The target was a leucine-rich repeat protein from Leptospira interrogans: MKDYSVILSSLSIMKIQYTALNRNRSMFFGFRRHVRIFLTIVFGLFSVQLQANDGYETFTNLKEALEHASSFSSSNVRILDLSRQKFAVFPKEIWELKKLVILNVNTNQLDALPEKIGRLKGLQMLDLSHNRLTTLPSEIGQLHNLTELYLQYNRIKTLPEEIARLQNLRKLTLYENPIPPQELDKIRKLLPNCEIRF

The starting binder was a nanobody, numbered here sequentially along its chain: QVQLQESGGGLVQAGGSLRLSCAASGSTSSIDLMGWYRQAPGKEREFVATIIDEDHIYYADSVKGRFTISRDNAKNTVYLQMNSLKPEDTAVYYCAVALRGPFGFPREPSYWGQGTQVTVSS

Predicted starting complex, target first:
């Protein structure tokens, strides 16, 4: 069965799992034995998925996010919104949240993105807009799952060439940065399949 | 669901001053960025100034030092004080707001006023 059903909106649990079991006798017979093994695994996975559903909750407080993550062996903090919190420096505790998918730190006073950003390999969306960044660390290129990167309203003049490693990046916003035209051309060549907003 | 009403435009001699106001009404609780854009005849609309809060104020290079944006959150009103006006500042000035939304979205204006004419004569 596709694991997607585990969560399939809940709803589908009943429709899914056991209804099509009689397709093939040998498959059905092996399925019974596998059902016992899979029930053990599925209940384990089901427990993890219940925690994962909590992890899709948006956290707006770093302390609460850290406490939630420390409550279970598998961290479920996936969405962290630290916008508008007057940070001048990234709180170092962010790097403990290794399962982050969405990190929003827009509208702070950050002047640097630390190289430790490369540890957050699950990131798909990163909002750094409305800060004071002048560039990004080369480790940004380690975020292979990143699809959206928001950098508007910063002080960026250049981006590292490693931005080209973001092969899944589909949207990049750069408007309201002091980027020279030659650098804009270079960025387009590094990210030829990305929608870039200047 | 957000309505914007500009005021304060008019005719002024070069070197003079004007103060624009824009009041927002309707569903204002989620207003995030407020700002001013302008459009001269035959040109595209261009950014003038935006404000989120006292630490996040942005100006176009052409108006820095001459224009000051400010905001009164209790009145949901944004102001543009325009000093040392030049003929090149002649345009229709539009108030604009962006709403706070899901993370990771660009803050681009979603609601626009009707515009107010500013004319700077030589």
């Amino acid at each position: 069965m596709k694991d997607y059903s585990v969560i399939l909106s809940s709803l589908s649990i009943m429709k899914i799992q056991y209804t099509a079991l009689n397709r093939n006798r040998s498959m059905f017979f092996g399925f019974r034995r596998h059902v016992r093994i899979f029930l053990t695994i599925v209940f384990g996975l089901f427990s993890v998925q219940l925690q994962a559903n909590d992890g899709y909750e948006t956290f707006t407080n770093l302390k609460e996010a850290l406490e939630h993550a420390s409550s279970f062996s598998s961290s479920n903090v996936r969405i962290l919104d630290l916008s508008r919190q007057k940070f001048a420096v990234f709180p170092k505790e962010i790097w403990e949240l290794k399962k982050l998918v969405i990190l929003n730190v827009n509208t702070n006073q950050l002047d640097a993105l630390p190289e430790k950003i490369g540890r957050l390999k699950g990131l798909q969306m990163l909002d750094l807009s409305h800060n004071r960044l002048t560039t990004l660390p080369s480790e940004i290129g380690q975020l292979h799952n990143l699809t959206e990167l928001y950098l508007q309203y910063n002080r960026i003049k250049t981006l590292p060439e490693e931005i080209a490693r973001l092969q899944n990046l589909r949207k990049l916003t750069l408007y309201e940065n002091p980027i020279p035209p030659q650098e804009l051309d270079k960025i387009r060549k590094l990210l030829p399949n990305c929608e870039i907003r200047f | 669901q957000v309505q914007l009403q500009e005021s304060g435009g008019g005719l002024v001699q070069a070197g003079g001053s004007l103060r624009l106001s824009c009041a927002a009404s309707g569903s204002t609780s989620s207003i995030d960025l407020m700002g001013w854009y302008r459009q001269a005849p035959g040109k595209e609309r261009e950014f003038v100034a935006t404000i989120i809060d006292e630490d996040h104020i942005y100006y176009a290079d052409s108006v820095k030092g001459r224009f000051t944006i400010s905001r009164d959150n209790a009145k949901n009103t944004v102001y543009l004080q325009m000093n040392s006006l030049k003929p090149e500042d002649t345009a229709v000035y539009y108030c604009a707001v962006a709403l706070r939304g899901p993370f990771g979205f660009p803050r681009e204006p979603s609601y626009w006023g009707q515009g107010t004419q500013v004319t700077v004569s030589s």

The site spanned target strands bearing hydrophobic residues (I79, I102, M125, Y150) and polar ones (D81, N104, D127), together with neighboring loops carrying R84, T107, H130 and Y153. All structures and binding changes were computed, not measured. Each candidate was made from the parent, the best design up to that point, and every mutation named is in the binder.

## Candidate 1: E54->Q/G104->D

E54 in CDR2 had no steady contact, and G104 in CDR3 only grazed the target's D127 and Y150. Mutating both was predicted to be damaging, and the parent was kept. No reliable pose emerged. An aspartate near the target's acidic D81 and D127 may have been repelled, but the mutations were not tested separately.

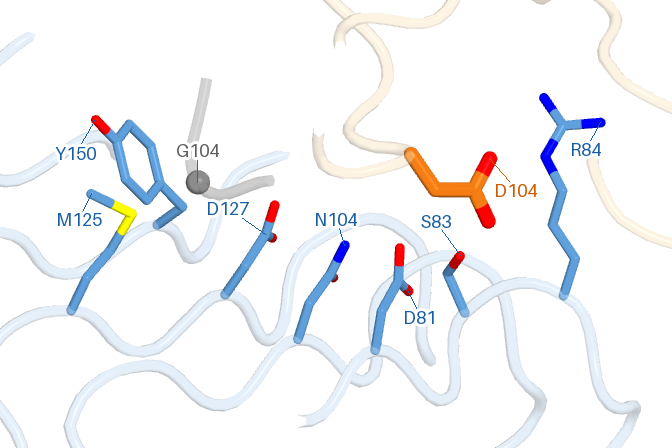
G104->D overlaid on the parent's pose near target D81, N104 and D127, with the old residue gray, the new orange and the target's residues blue. Dashes in these pictures mark polar contacts in a single prediction; the text counts only contacts that most of the models share.

## Candidate 2: D32->P/P106->R

D32 in CDR1 formed a salt bridge with the target's R84, while P106 in CDR3 rested against its Y150. Predicted affinity fell, and neither mutation was retained. The complex could not be modelled with confidence. Proline cannot form that salt bridge, and exchanging prolines can reshape loops, so either change could have been responsible.

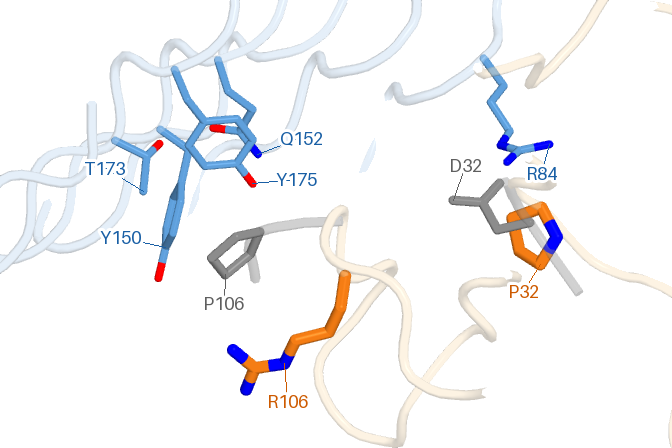
D32->P/P106->R overlaid on the parent's pose, with target R84, Y150, Q152 and Y175.

## Candidate 3: F105->V/P106->M

In CDR3, F105 lay at the fringe of target D127 and Y150, and P106 packed against Y150. This pair was predicted to be advantageous and became the parent.

V105 settled against the target's M125, D127 and Y150. M106 packed on target H130 and hydrogen-bonded through its backbone to D127, while the binder's G104 gained a backbone bond to target N104. Methionine has the backbone NH that proline lacks, which may have helped seat the loop, although neither mutation was tested alone.

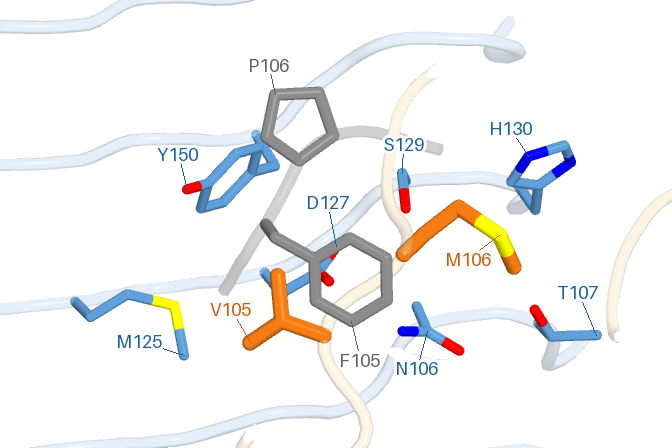
F105->V/P106->M, with the old binder overlaid on the new pose beside target M125, D127, H130 and Y150.

## Candidate 4: F103->V

F103 in CDR3 packed on the target's I79 and I102, with a backbone hydrogen bond to its N104. The valine variant was predicted to bind more weakly and was set aside. Its pose was uncertain, but a short, branched side chain probably could not cover the isoleucines as a ring did.

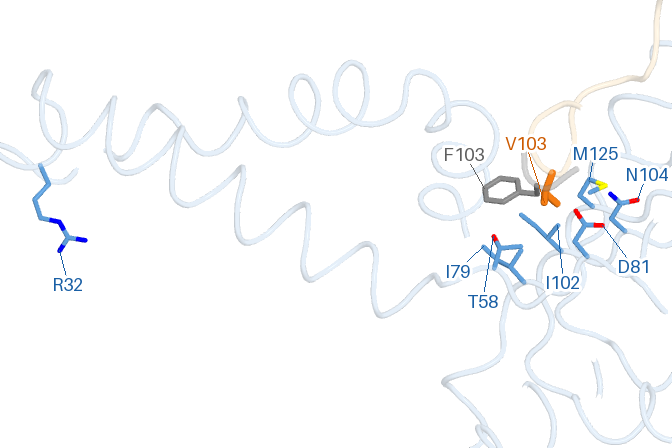
F103->V beside target I79, I102 and N104.

## Candidate 5: F103->Y

This mutation added a hydroxyl to the same ring on target I79 and I102. Predicted binding was improved, and Y103 was carried forward. Tyrosine preserved the packing and the backbone bond while also reaching the target's N53. It appeared to suit a hydrophobic patch with a polar rim.

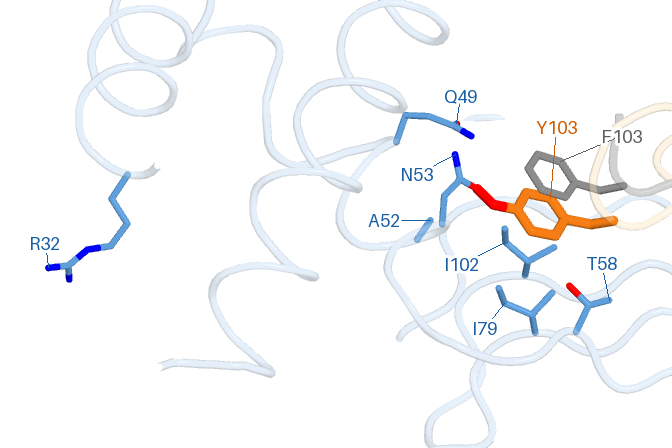
F103->Y with target N53, T58, I79 and I102.

## Candidate 6: R100->Y/Y103->H

R100 in CDR3 made a salt bridge with target D81 and a hydrogen bond to S83, though it lay close to the like-charged R84. Y103 covered the target's N53, I79 and I102. Together the mutations reduced predicted binding, so the parent stood.

Y100 packed on and hydrogen-bonded to R84 but gave up D81 and S83. H103 kept the isoleucine contacts and traded N53 for a hydrogen bond to target T58. Elsewhere, the binder's Y58 bonded to target H130. These new bonds perhaps could not offset the lost salt bridge and the smaller ring at 103.

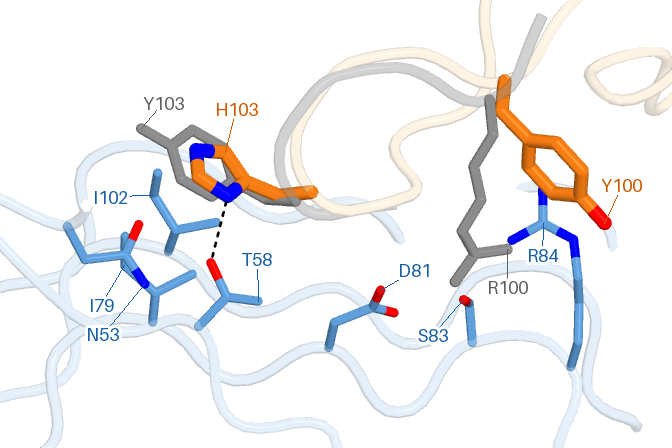
R100->Y/Y103->H among target N53, T58, I79, D81, R84 and I102.

## Candidate 7: Y58->A

The binder's Y58, in CDR2, lay against target H130 and Y153. With alanine there, predicted affinity rose, and this design became the parent. A58 touched only Y153, so the contacts did not explain the gain. The bulky ring may have hindered the fit of its neighbors.

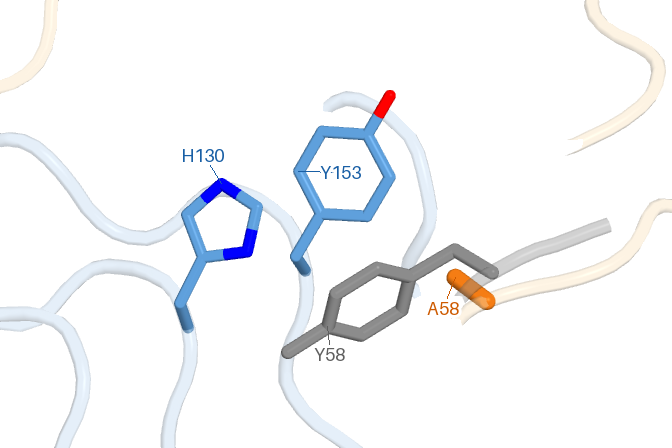
Y58->A next to target H130 and Y153.

## Candidate 8: V105->F

V105 packed on the target's M125 and Y150, and this mutation restored the original phenylalanine. The candidate was predicted to bind more tightly and replaced the parent.

The ring now spread across target I102, N104, M125, L126, D127 and Y150, a surface it had hardly reached at the start. The intervening changes, perhaps chiefly M106, had apparently positioned the loop to use a large side chain. This also suggested that valine had not driven the gain in candidate 3.

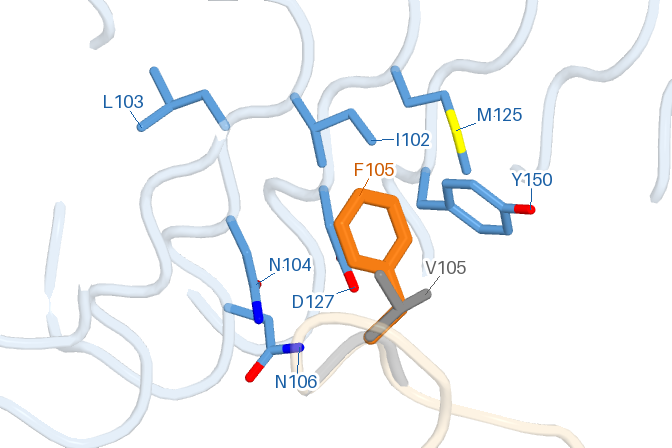
V105->F against target I102, N104, M125, D127 and Y150.

## Candidate 9: Y103->F/M106->P

In this parent, Y103 hydrogen-bonded to target N53 as well as packing on the isoleucines. M106 touched target H130 and made its backbone bond to D127. Reverting both was predicted to be severely damaging, and the parent was retained.

F103 lost N53, P106 touched only the target's N106, and the binder's F105 slipped off target L126. The loss of hydrogen bonds on both sides of F105 plausibly loosened the loop, though each mutation's share was unresolved.

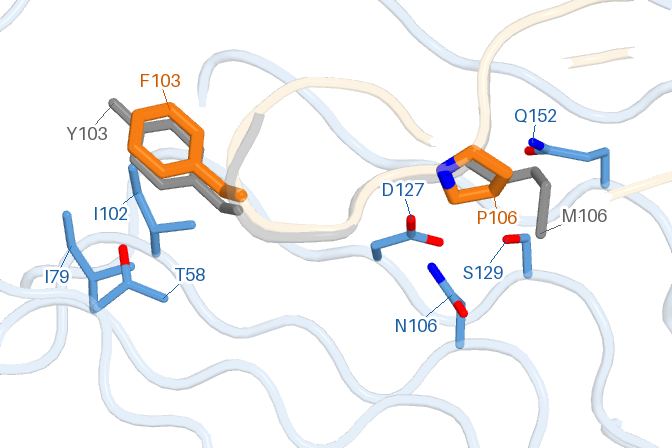
Y103->F/M106->P with target I79, I102, N106 and D127.

## Candidate 10: G104->K

The backbone of the binder's G104 hydrogen-bonded to target N104 and N106. Lysine lowered predicted affinity and was not adopted. K104 kept those bonds and even added a salt bridge to target D81, so the contacts alone did not account for the loss. The loop may have needed glycine's small size or conformational freedom.

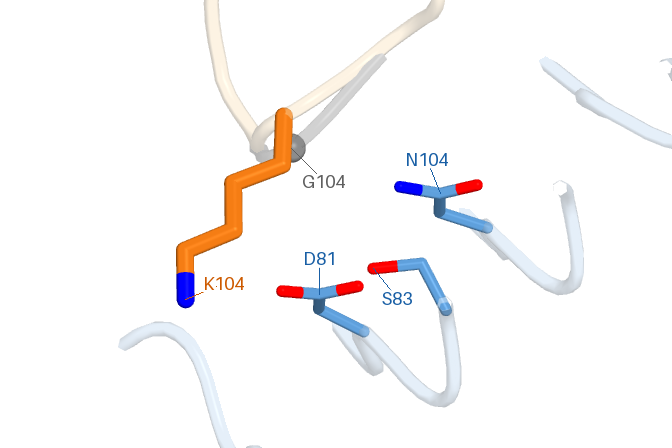
G104->K near target D81, S83 and N104.

## Candidate 11: G104->P

Proline was next placed at the same glycine, whose backbone engaged the target's asparagines. Predicted binding was sharply reduced, and glycine stayed. No dependable pose was obtained. Proline restricts the backbone and removes its NH, and the result was consistent with a position that needed flexibility and room.

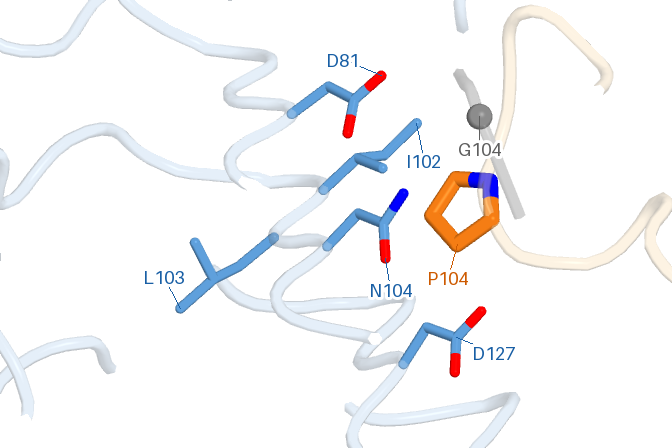
G104->P overlaid on the parent's pose, beside target D81, N104 and D127.

## Candidate 12: R100->Y

This time R100, bonded to target D81 and S83 and close to R84, was changed alone. The variant was predicted to bind more weakly, leaving the parent in place.

Y100 again packed on R84 and hydrogen-bonded to it. Pairing with D81 and S83 was apparently worth more than relief from the nearby positive charge. This mutation could therefore have explained the decline in candidate 6, leaving the effect of H103 uncertain.

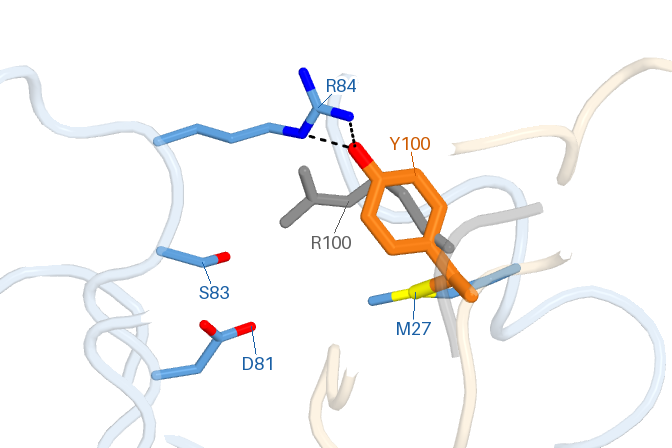
R100->Y with target D81, S83 and R84.

## Candidate 13: D55->M/F105->T

D55 in CDR2 made only marginal contact with target Q109 in this parent, whereas F105 covered the strands from target I102 to Y150. Predicted affinity fell steeply, and both mutations were discarded.

M55 packed on Q109, but T105 reached only the target's N104 and M125. Losing the broad aromatic contact was the likelier cause, although removing the charge at 55 could have contributed.

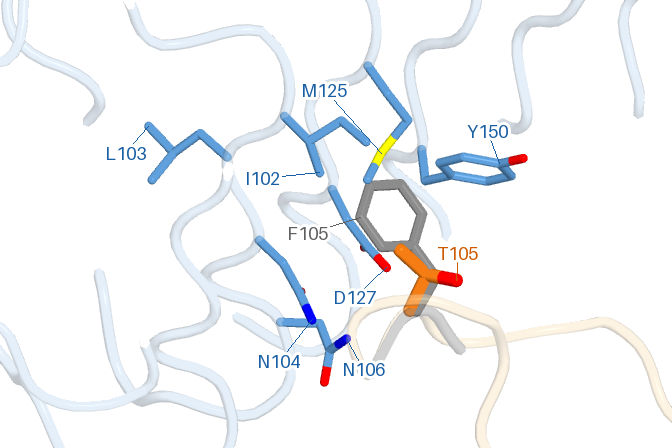
F105->T beside target I102, N104, M125, D127 and Y150.

## Candidate 14: D53->I

The binder's D53, in CDR2, just brushed target T107. Isoleucine was predicted to be damaging, and the parent was unchanged. I53 packed on T107, but framework residue F47 lost its contact with target Y153. The branched hydrophobic side chain may have shifted the binder, gaining contact locally at a cost elsewhere.

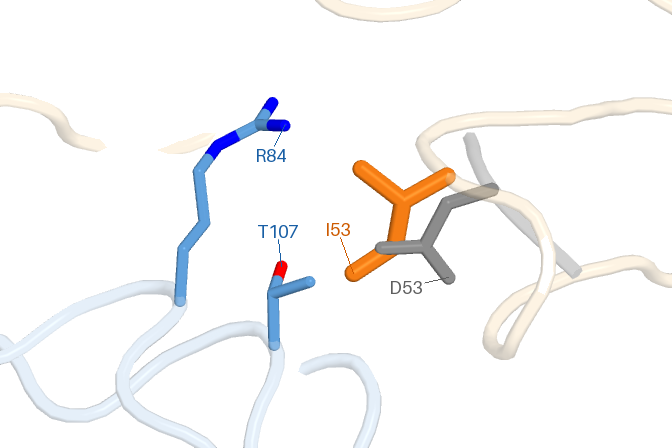
D53->I near target R84 and T107.

## Candidate 15: I52->H

I52 in CDR2 packed on the target's T107 and H130. Histidine improved predicted binding and was kept.

H52 retained T107 and exchanged H130 for target R84. The binder's R100 now also packed on R84, G104 made a backbone bond to it, and M106 reached target S129. The binder's H56 lost its bond to the backbone of H130. A flat, polar ring probably suited this polar region better and helped gather both loops around R84.

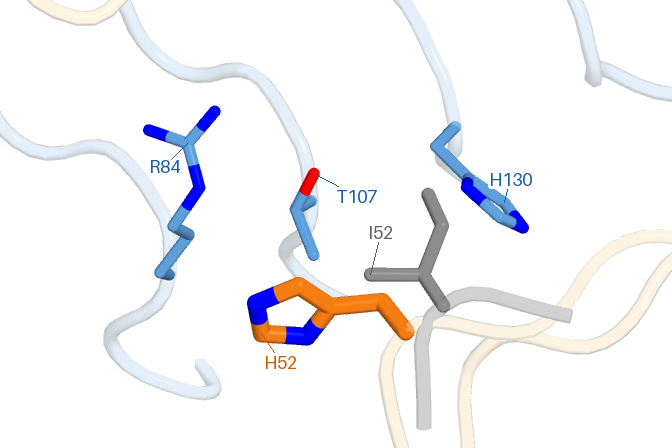
I52->H with target R84, T107 and H130.

## The resulting design

Candidate 15 was the best design overall: QVQLQESGGGLVQAGGSLRLSCAASGSTSSIDLMGWYRQAPGKEREFVATIHDEDHIAYADSVKGRFTISRDNAKNTVYLQMNSLKPEDTAVYYCAVALRGPYGFMREPSYWGQGTQVTVSS

It differed from the start by I52->H/Y58->A/F103->Y/P106->M and was predicted to bind far more tightly, with a confidently modelled interface.

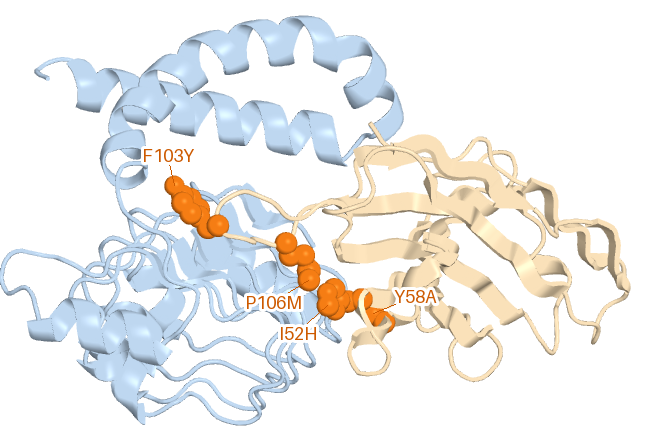
The final complex, with the target pale blue, the binder pale orange and the side chains that differ from the start as orange spheres.

## What the target favored

The predictions favored an interface carried by binder residues 103 to 106. Tyrosine at 103 covered target I79 and I102, while glycine at 104 made backbone bonds to target R84, N104 and N106. Phenylalanine at 105 spread over the strands around target M125 and Y150. Methionine at 106 offered a backbone bond to target D127 and packed on S129, H130, Q152 and Y153.

Around this core, the models preferred histidine at 52, alanine at 58 and aspartate at 53. They also preferred arginine to tyrosine at 100, although its salt bridge to target D81 was absent from the final pose. That pose included salt bridges from binder D32, D55 and E108 to target R84, K86 and R197, respectively, none of them tested in isolation.

The predictions argued against small side chains at 103 or 105, against replacing G104 and, less directly, against proline at 106. Added contacts did not reliably improve predicted binding, and the value of a side chain appeared to depend on how the rest of its loop was seated.